Tuning a nanobody against a LuxR family regulator

The target is a LuxR family transcriptional regulator from Trinickia, possibly just one domain of the full protein. The site is a mostly helical patch that mixes aromatic, aliphatic and charged side chains, with a short loop running through it.

Target sequence: MSNSNEPYRGVSFPPRDADIHVEMANEPPAAFTPLTDREFMVLDWLKEGKTNWEIAAILGISERTVKFHVANIRSKLSASSRSHAVALAYSHNLIKR

Starting binder, a nanobody of 122 residues: QVQLQESGGGLVQAGGSLRLSCAVSGSVDEIDRMDWYRQAPGKQRELVASLNEKGNALYADSVKGRFTITRDNAKNTVYLQMNSLKPEDTAVYYCHAVVEDESNPGIDKGYWGQGTQVTVSS

Co-folded model of the target and the binder:
């Protein structure tokens, strides 16, 4: 009766049963700090293989500002390189084809 | 501060050529990148070509192979050679300079010219 007042998700009242061992939750996604809108724009061009100065020209900002965003993207994704950052972005569904 | 003055626009028939010039004055040694943009009626301003301080160039896909950005350091002038012009190239063309301010890290400065009209008739 612990009805709580709010039914539990993924748990039925108690016929107790083998059914209760069904794995209910998928592993939660890996946690990471969210990217800003500007960081997403930079990331989209990173996946296209653009260099920092090319991204700067495309986005109308300085190369120094692009380098800052790339460093932040790598930090937020825990990436060891630019290509690792792109791979992690794909695996986390942050970018699409 | 940087001042930019475009020239060389005009009316040309499709298939023709024009060379735009951007005379640069003021703190010219601080410029990190020079760009050409264009804006057609009813459209957003778009990047056409860019030239960094190392001499590497980038072009919009729509102008690759037809347009060339160059720089004459002795005259402090940046050029856009436009060949095989199409009516779709009709726009006001703007010169743009980017300066990274070493005294104020993280602050970028962009300078714009007033624009020069290019009209390509069919």
């Amino acid at each position: 009766m612990s009805n709580s007042n709010e039914p539990y998700r993924g748990v039925s009242f108690p016929p107790r049963d083998a059914d209760i061992h069904v794995e209910m939750a998928n592993e939660p996604p890996a946690a990471f700090t969210p990217l800003t809108d500007r960081e997403f724009m930079v990331l989209d061009w990173l996946k296209e293989g653009k260099t920092n100065w090319e991204i700067a020209a495309i986005l109308g900002i300085s190369e120094r500002t692009v380098k800052f965003h790339v460093a932040n993207i790598r930090s937020k994704l825990s990436a060891s390189s630019r290509s690792h950052a792109v791979a992690l972005a794909y695996s986390h569904n942050l970018i699409k084809r | 501060q940087v001042q930019l003055q475009e020239s060389g626009g005009g009316l040309v028939q499709a298939g023709g050529s024009l060379r735009l010039s951007c005379a640069v004055s003021g703190s010219v040694d601080e410029i990190d990148r020079m760009d050409w943009y264009r804006q057609a009626p009813g459209k957003q301003r778009e990047l056409v070509a860019s030239l960094n301080e190392k001499g590497n160039a980038l072009y919009a896909d729509s102008v690759k192979g037809r347009f060339t950005i160059t720089r004459d350091n002795a005259k402090n002038t940046v050029y856009l050679q436009m060949n095989s012009l199409k009516p779709e190239d009709t726009a006001v063309y703007y010169c743009h300079a980017v300066v990274e301010d070493e005294s104020n890290p993280g602050i970028d400065k962009g300078y714009w010219g007033q624009g020069t009209q290019v009209t390509v008739s069919s």

Residues are numbered sequentially along each chain, without an antibody numbering scheme. On the target, one helix carries W53, E54, A56, A57 and I58, the loop carries G60, I61 and S62, and the next helix carries E63, R64, T65, F68 and H69. Each round alters the parent, meaning the best design so far, and is compared with it. All structures here are computed rather than measured, so every effect on binding is a prediction.

Round 1. The changes are R33Y in CDR1, with V98I and D108S in CDR3. In the parent, R33 rests on target A57 and hydrogen-bonds to the backbone of target I61. V98 and D108 both touch target S62, and D108 hydrogen-bonds to S62 and T65. Given these changes, the variant is expected to fall short of the parent in binding the target. It has no reliable pose, so its contacts cannot be read. Removing the polar groups of R33 and D108 could be costly, but no one change can be blamed.

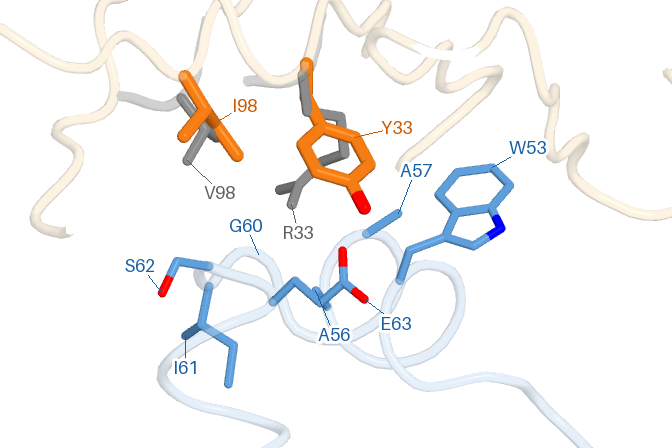
R33Y and V98I, laid onto the parent's pose near target A57, I61 and S62, with old side chains in gray, new ones in orange and target residues in blue. Only one of the repeated predictions is pictured each time, with dashes for its possible hydrogen bonds; a bond that most other predictions lack is treated as absent in the text.

Round 2. This round combines R33K, N56R in CDR2 and G110H in CDR3. R33 meets target A57 and I61, N56 lies against target W53, and G110 has no steady contact. Together, the changes are predicted to improve affinity. K33 packs against target A56, G60 and I61, R56 stays on W53, and H110 grazes G60 and I61. Elsewhere, binder D32 reaches target S62, and binder S50 and L58 replace framework L47 on target A57. L58 leaves target I58, and binder E100 loses a hydrogen bond to the backbone of target E63. The binder appears to settle differently, though the credit cannot be divided. All three changes carry forward.

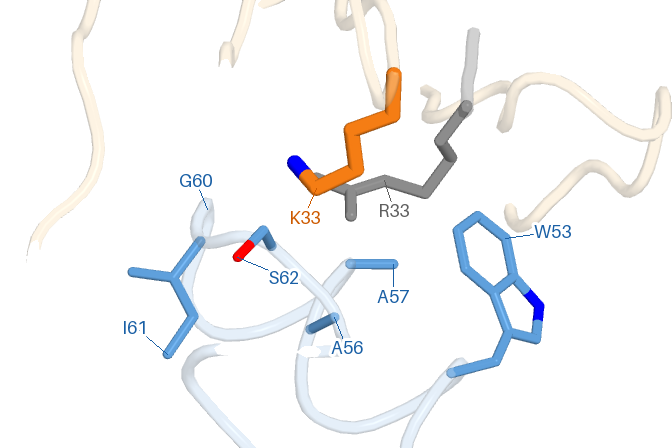
R33K beside target A56, A57, G60 and I61.

Round 3. The change is E100S in CDR3, where the glutamate touches target S62 and forms a salt bridge with target R64. The mutation boosts predicted affinity. S100 packs against R64 and hydrogen-bonds to it, while binder K33 slips off target A56 and G60. Exposed salt bridges often contribute little, because both charges must shed water, and a smaller residue may simply fit better here. E100S joins the parent.

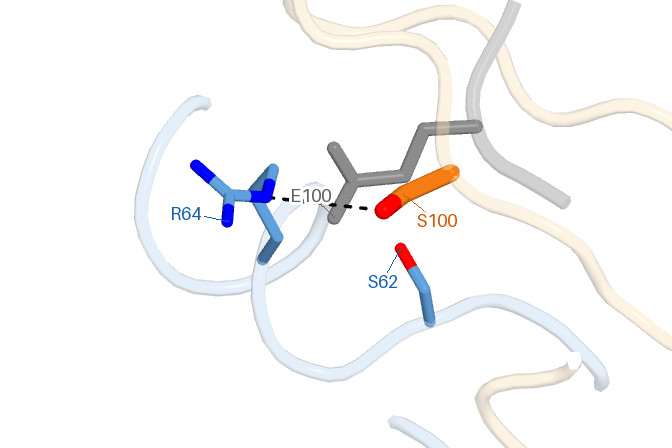
E100S with target S62 and R64.

Round 4. G106Y replaces a CDR3 glycine that only brushes target T65, F68 and H69. The binder bearing it is predicted to hold the target less well than the parent. Y106 lies against F68 and H69 and hydrogen-bonds to target N72. The backbone of binder P105 gains a hydrogen bond to T65 and K33 regains target A56, while binder N52 leaves target W53. These mostly added contacts do not explain the result, although the loop may need glycine's flexibility. G106 stays.

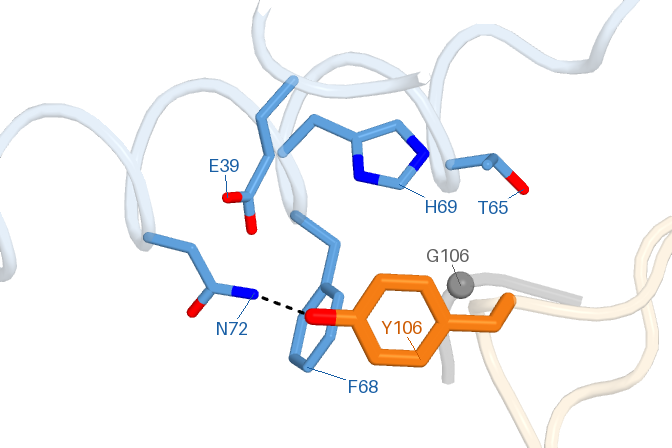
G106Y near target T65, F68, H69 and N72.

Round 5. N52S shortens a CDR2 side chain that sits against target W53. Taken alone, this variant may well bind more tightly than the parent, according to the prediction. S52 touches the same tryptophan, so the contacts offer no clear explanation. Perhaps serine lets CDR2 approach the ring with less crowding. The change is kept.

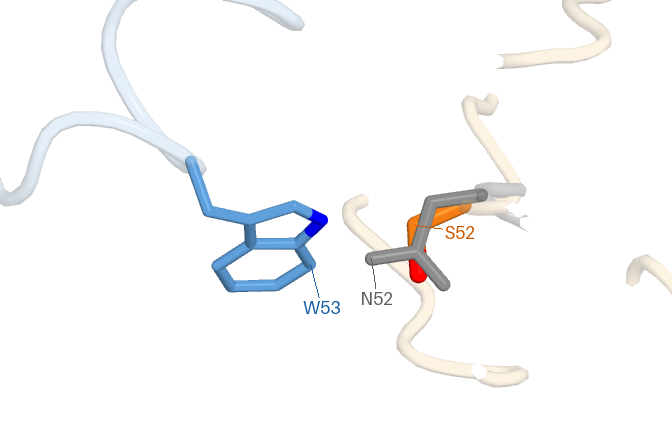
N52S next to target W53.

Round 6. S50W puts a large aromatic residue in CDR2, where serine touches target A57. Computationally, the variant binds far less favorably than the parent, and no dependable pose emerges. An alanine contact suggests closely apposed surfaces, which probably leave no room for an indole ring. S50 remains.

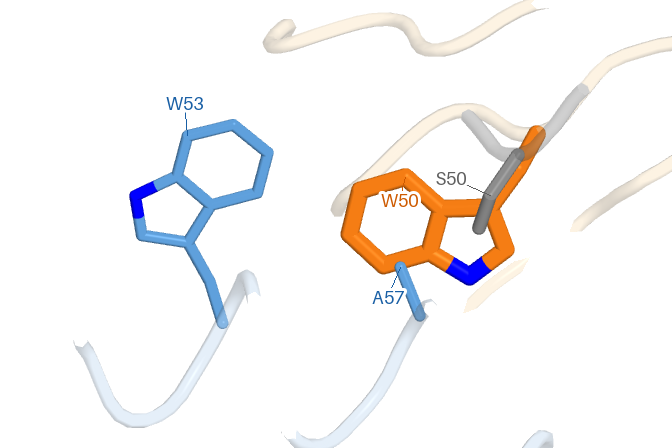
S50W with target W53 and A57.

Round 7. V98T exchanges a methyl group for a hydroxyl at a CDR3 position that packs against target I61 and S62. Given this change, the variant is expected to bind less well than the parent. T98 keeps both neighbors, but binder S50 loses target A57. Since valine and threonine have nearly the same shape, the likely cost is a polar group placed against isoleucine without a hydrogen-bond partner on the target. Valine is retained.

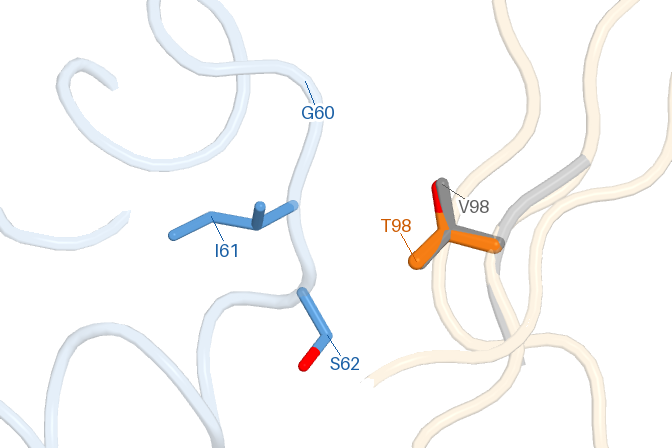
V98T beside target G60, I61 and S62.

Round 8. The change is K33N, at a lysine that in this parent lies across target A56, A57 and I61. It sharply weakens predicted affinity. N33 makes only glancing contact with target I61 and S62. Lysine's long run of methylene groups can cover a nonpolar surface, which a short amide probably cannot do, though the lost charge may also matter. The parent keeps K33.

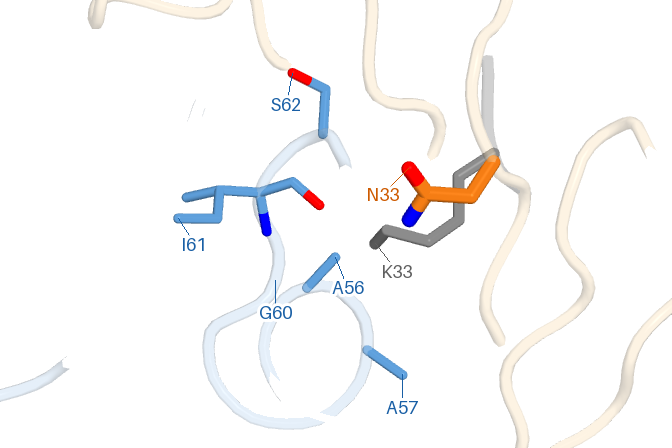
K33N with target A56, A57, I61 and S62.

Round 9. I107R introduces a charge at a CDR3 residue that scarcely reaches target T65. The mutation leaves predicted affinity about the same. R107 is just as marginal a neighbor of T65, which suggests that this side chain has little part in the interface. The parent is unchanged.

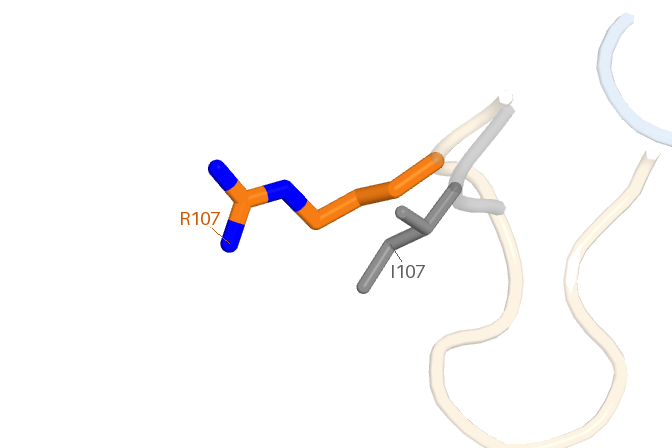
I107R, with no target residue close enough to be drawn.

Round 10. The changes are R56N, E102Y and G106I. R56 rests on target W53, while in CDR3, E102 skims target R64 and G106 skims T65 and F68. The binder bearing all three is predicted to hold the target far less well than the parent. N56 still touches W53, Y102 packs against R64, and I106 against F68. Binder K54 also comes close to target K67, a like charge. That repulsion, the loss of arginine over an aromatic ring, or a stiffer CDR3 could each contribute. None of the changes is kept.

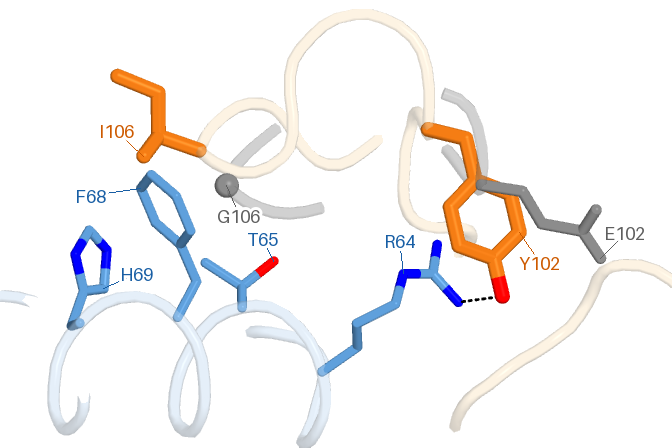
G106I and E102Y near target R64, T65, F68 and H69.

Round 11. L58E in CDR2 comes with E102D and D108V. Binder L58 packs against target W53, E54 and A57, and E102 lightly touches target R64. D108 hydrogen-bonds to target T65 and to both the side chain and backbone of S62. Taken as a set, these changes are predicted to give much looser binding, with no credible pose. E58 would put a negative charge beside target E54, and valine cannot make aspartate's hydrogen bonds. Either is a plausible cause, and the parent stands.

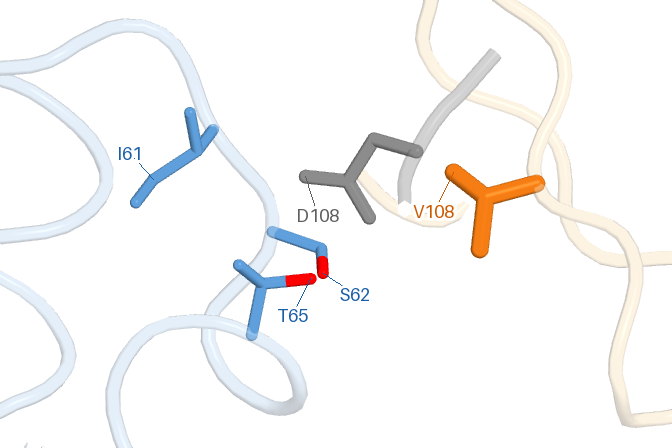
D108V, laid onto the parent's pose beside target I61, S62 and T65.

Round 12. This variant carries K33H, K54D and L58V. K33 covers target A56, A57 and I61, binder K54 in CDR2 has no lasting contact, and L58 meets target W53, E54 and A57. Computationally, it binds unfavorably compared with the parent. H33 touches W53 in place of lysine's partners, D54 stays clear of the target, and V58 keeps leucine's neighbors. Binder D32 gains a hydrogen bond to the backbone of target E63. The lost lysine packing is a reasonable suspect given round 8, but it is not isolated here. All three changes are dropped.

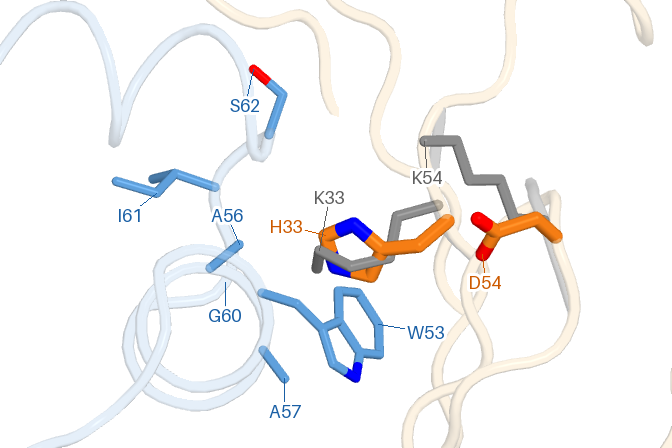
K33H and K54D, with target W53, A56, A57 and I61.

Round 13. A57T alters the binder's own A57, a CDR2 residue in faint contact with target W53. Given this change, the variant is expected to surpass the parent in binding. T57 now hydrogen-bonds to W53 through its backbone. The side chain's role is therefore probably indirect: threonine favors extended conformations and may hold the backbone in position. A57T carries forward.

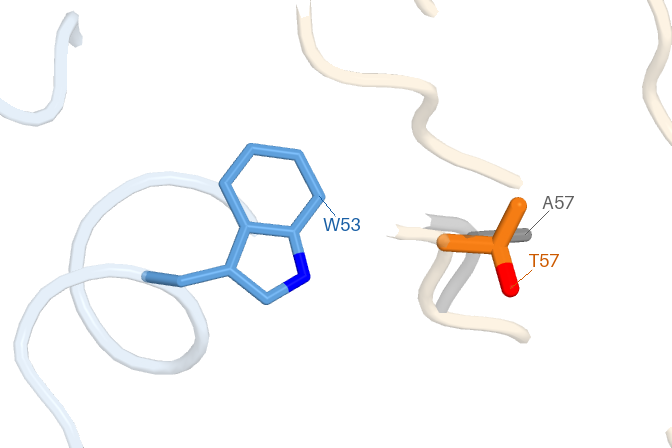
Binder A57T beside target W53.

Round 14. S100A removes the hydroxyl from a serine that packs against target R64 and hydrogen-bonds to it. Predicted affinity stays roughly as it is. A100 keeps the packing without the hydrogen bond. Read alongside round 3, this suggests that small size matters more here than a polar link to R64. The parent keeps S100.

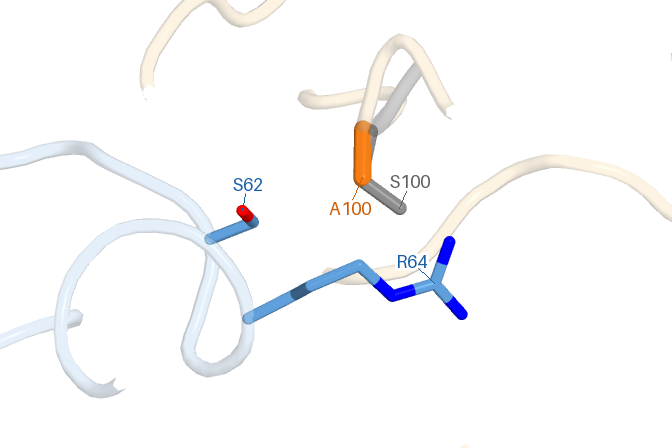
S100A near target S62 and R64, with the parent laid onto the variant's pose.

Round 15. The changes are K33R, I107T and D108G. K33 now touches target W53 as well as A56, A57 and I61, I107 is at the fringe of target T65, and D108 hydrogen-bonds to target S62 and T65. These mutations severely compromise predicted affinity, and the variant finds no trustworthy pose. The starting design docks with R33, and position 107 tolerates a change in round 9, so suspicion falls mainly on D108G, though it is not tested alone. The variant is set aside.

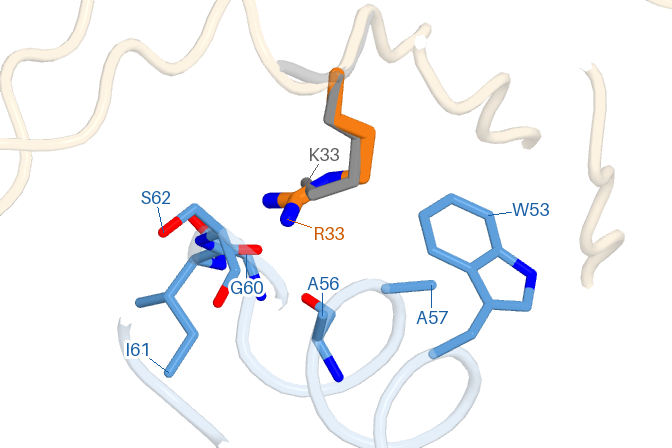
K33R, laid onto the parent's pose near target W53, A56, A57 and I61.

Round 16. D29S removes a negative charge from a CDR1 position with no steady target contact. The binder bearing it is predicted to hold the target about as well as the parent. S29 also stays out of the interface, which probably explains the indifference. D29 is retained.

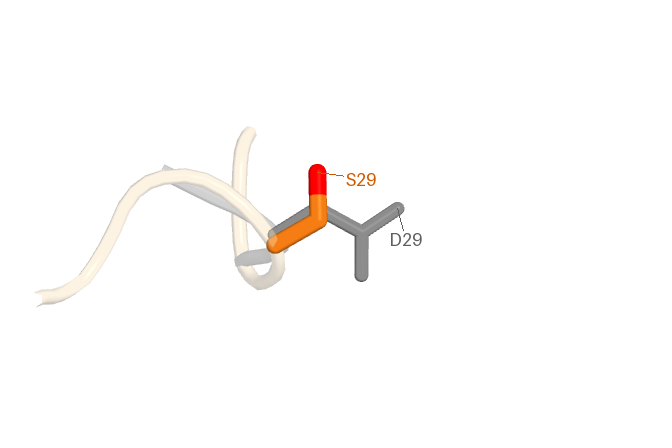
D29S, with no target residue near enough to be drawn.

The best design overall is the one from round 13, carrying R33K, N52S, N56R, A57T, E100S and G110H. It is predicted to bind far better than the start, and its interface is modeled with confidence.

Final sequence: QVQLQESGGGLVQAGGSLRLSCAVSGSVDEIDKMDWYRQAPGKQRELVASLSEKGRTLYADSVKGRFTITRDNAKNTVYLQMNSLKPEDTAVYYCHAVVSDESNPGIDKHYWGQGTQVTVSS

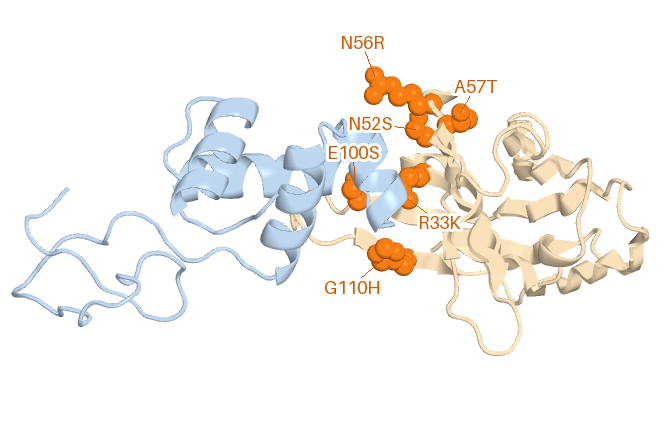
The final complex, with the target in pale blue, the binder in pale orange and side chains that differ from the start as orange spheres.

Around target W53 and A57, the predictions favor a close-fitting CDR2, with small residues at binder positions 50 and 52 and a threonine at 57 whose backbone bonds to W53. Binder L58 packs against target E54 and A57. R56 lies on W53 and forms a salt bridge with target E63, though neither it nor L58 is tested alone.

Near the target's loop, the predictions favor a long lysine at binder position 33, spanning W53, A56, A57 and I61, and a nonpolar valine at 98 against I61 and S62. Binder D32 also touches S62, while D108 hydrogen-bonds to S62 and T65. Every variant lacking that aspartate at 108 loses a reliable pose, although each carries other changes too.

At target R64, the predictions favor a small residue at binder position 100, with E102 supplying a salt bridge in the final model. Binder P105 rests on target F68, and glycine is preferred next to it at 106. Positions 29 and 107 appear tolerant. The predictions argue against bulk at 50 or 106, a short amide at 33, a hydroxyl at 98 and glutamate at 100.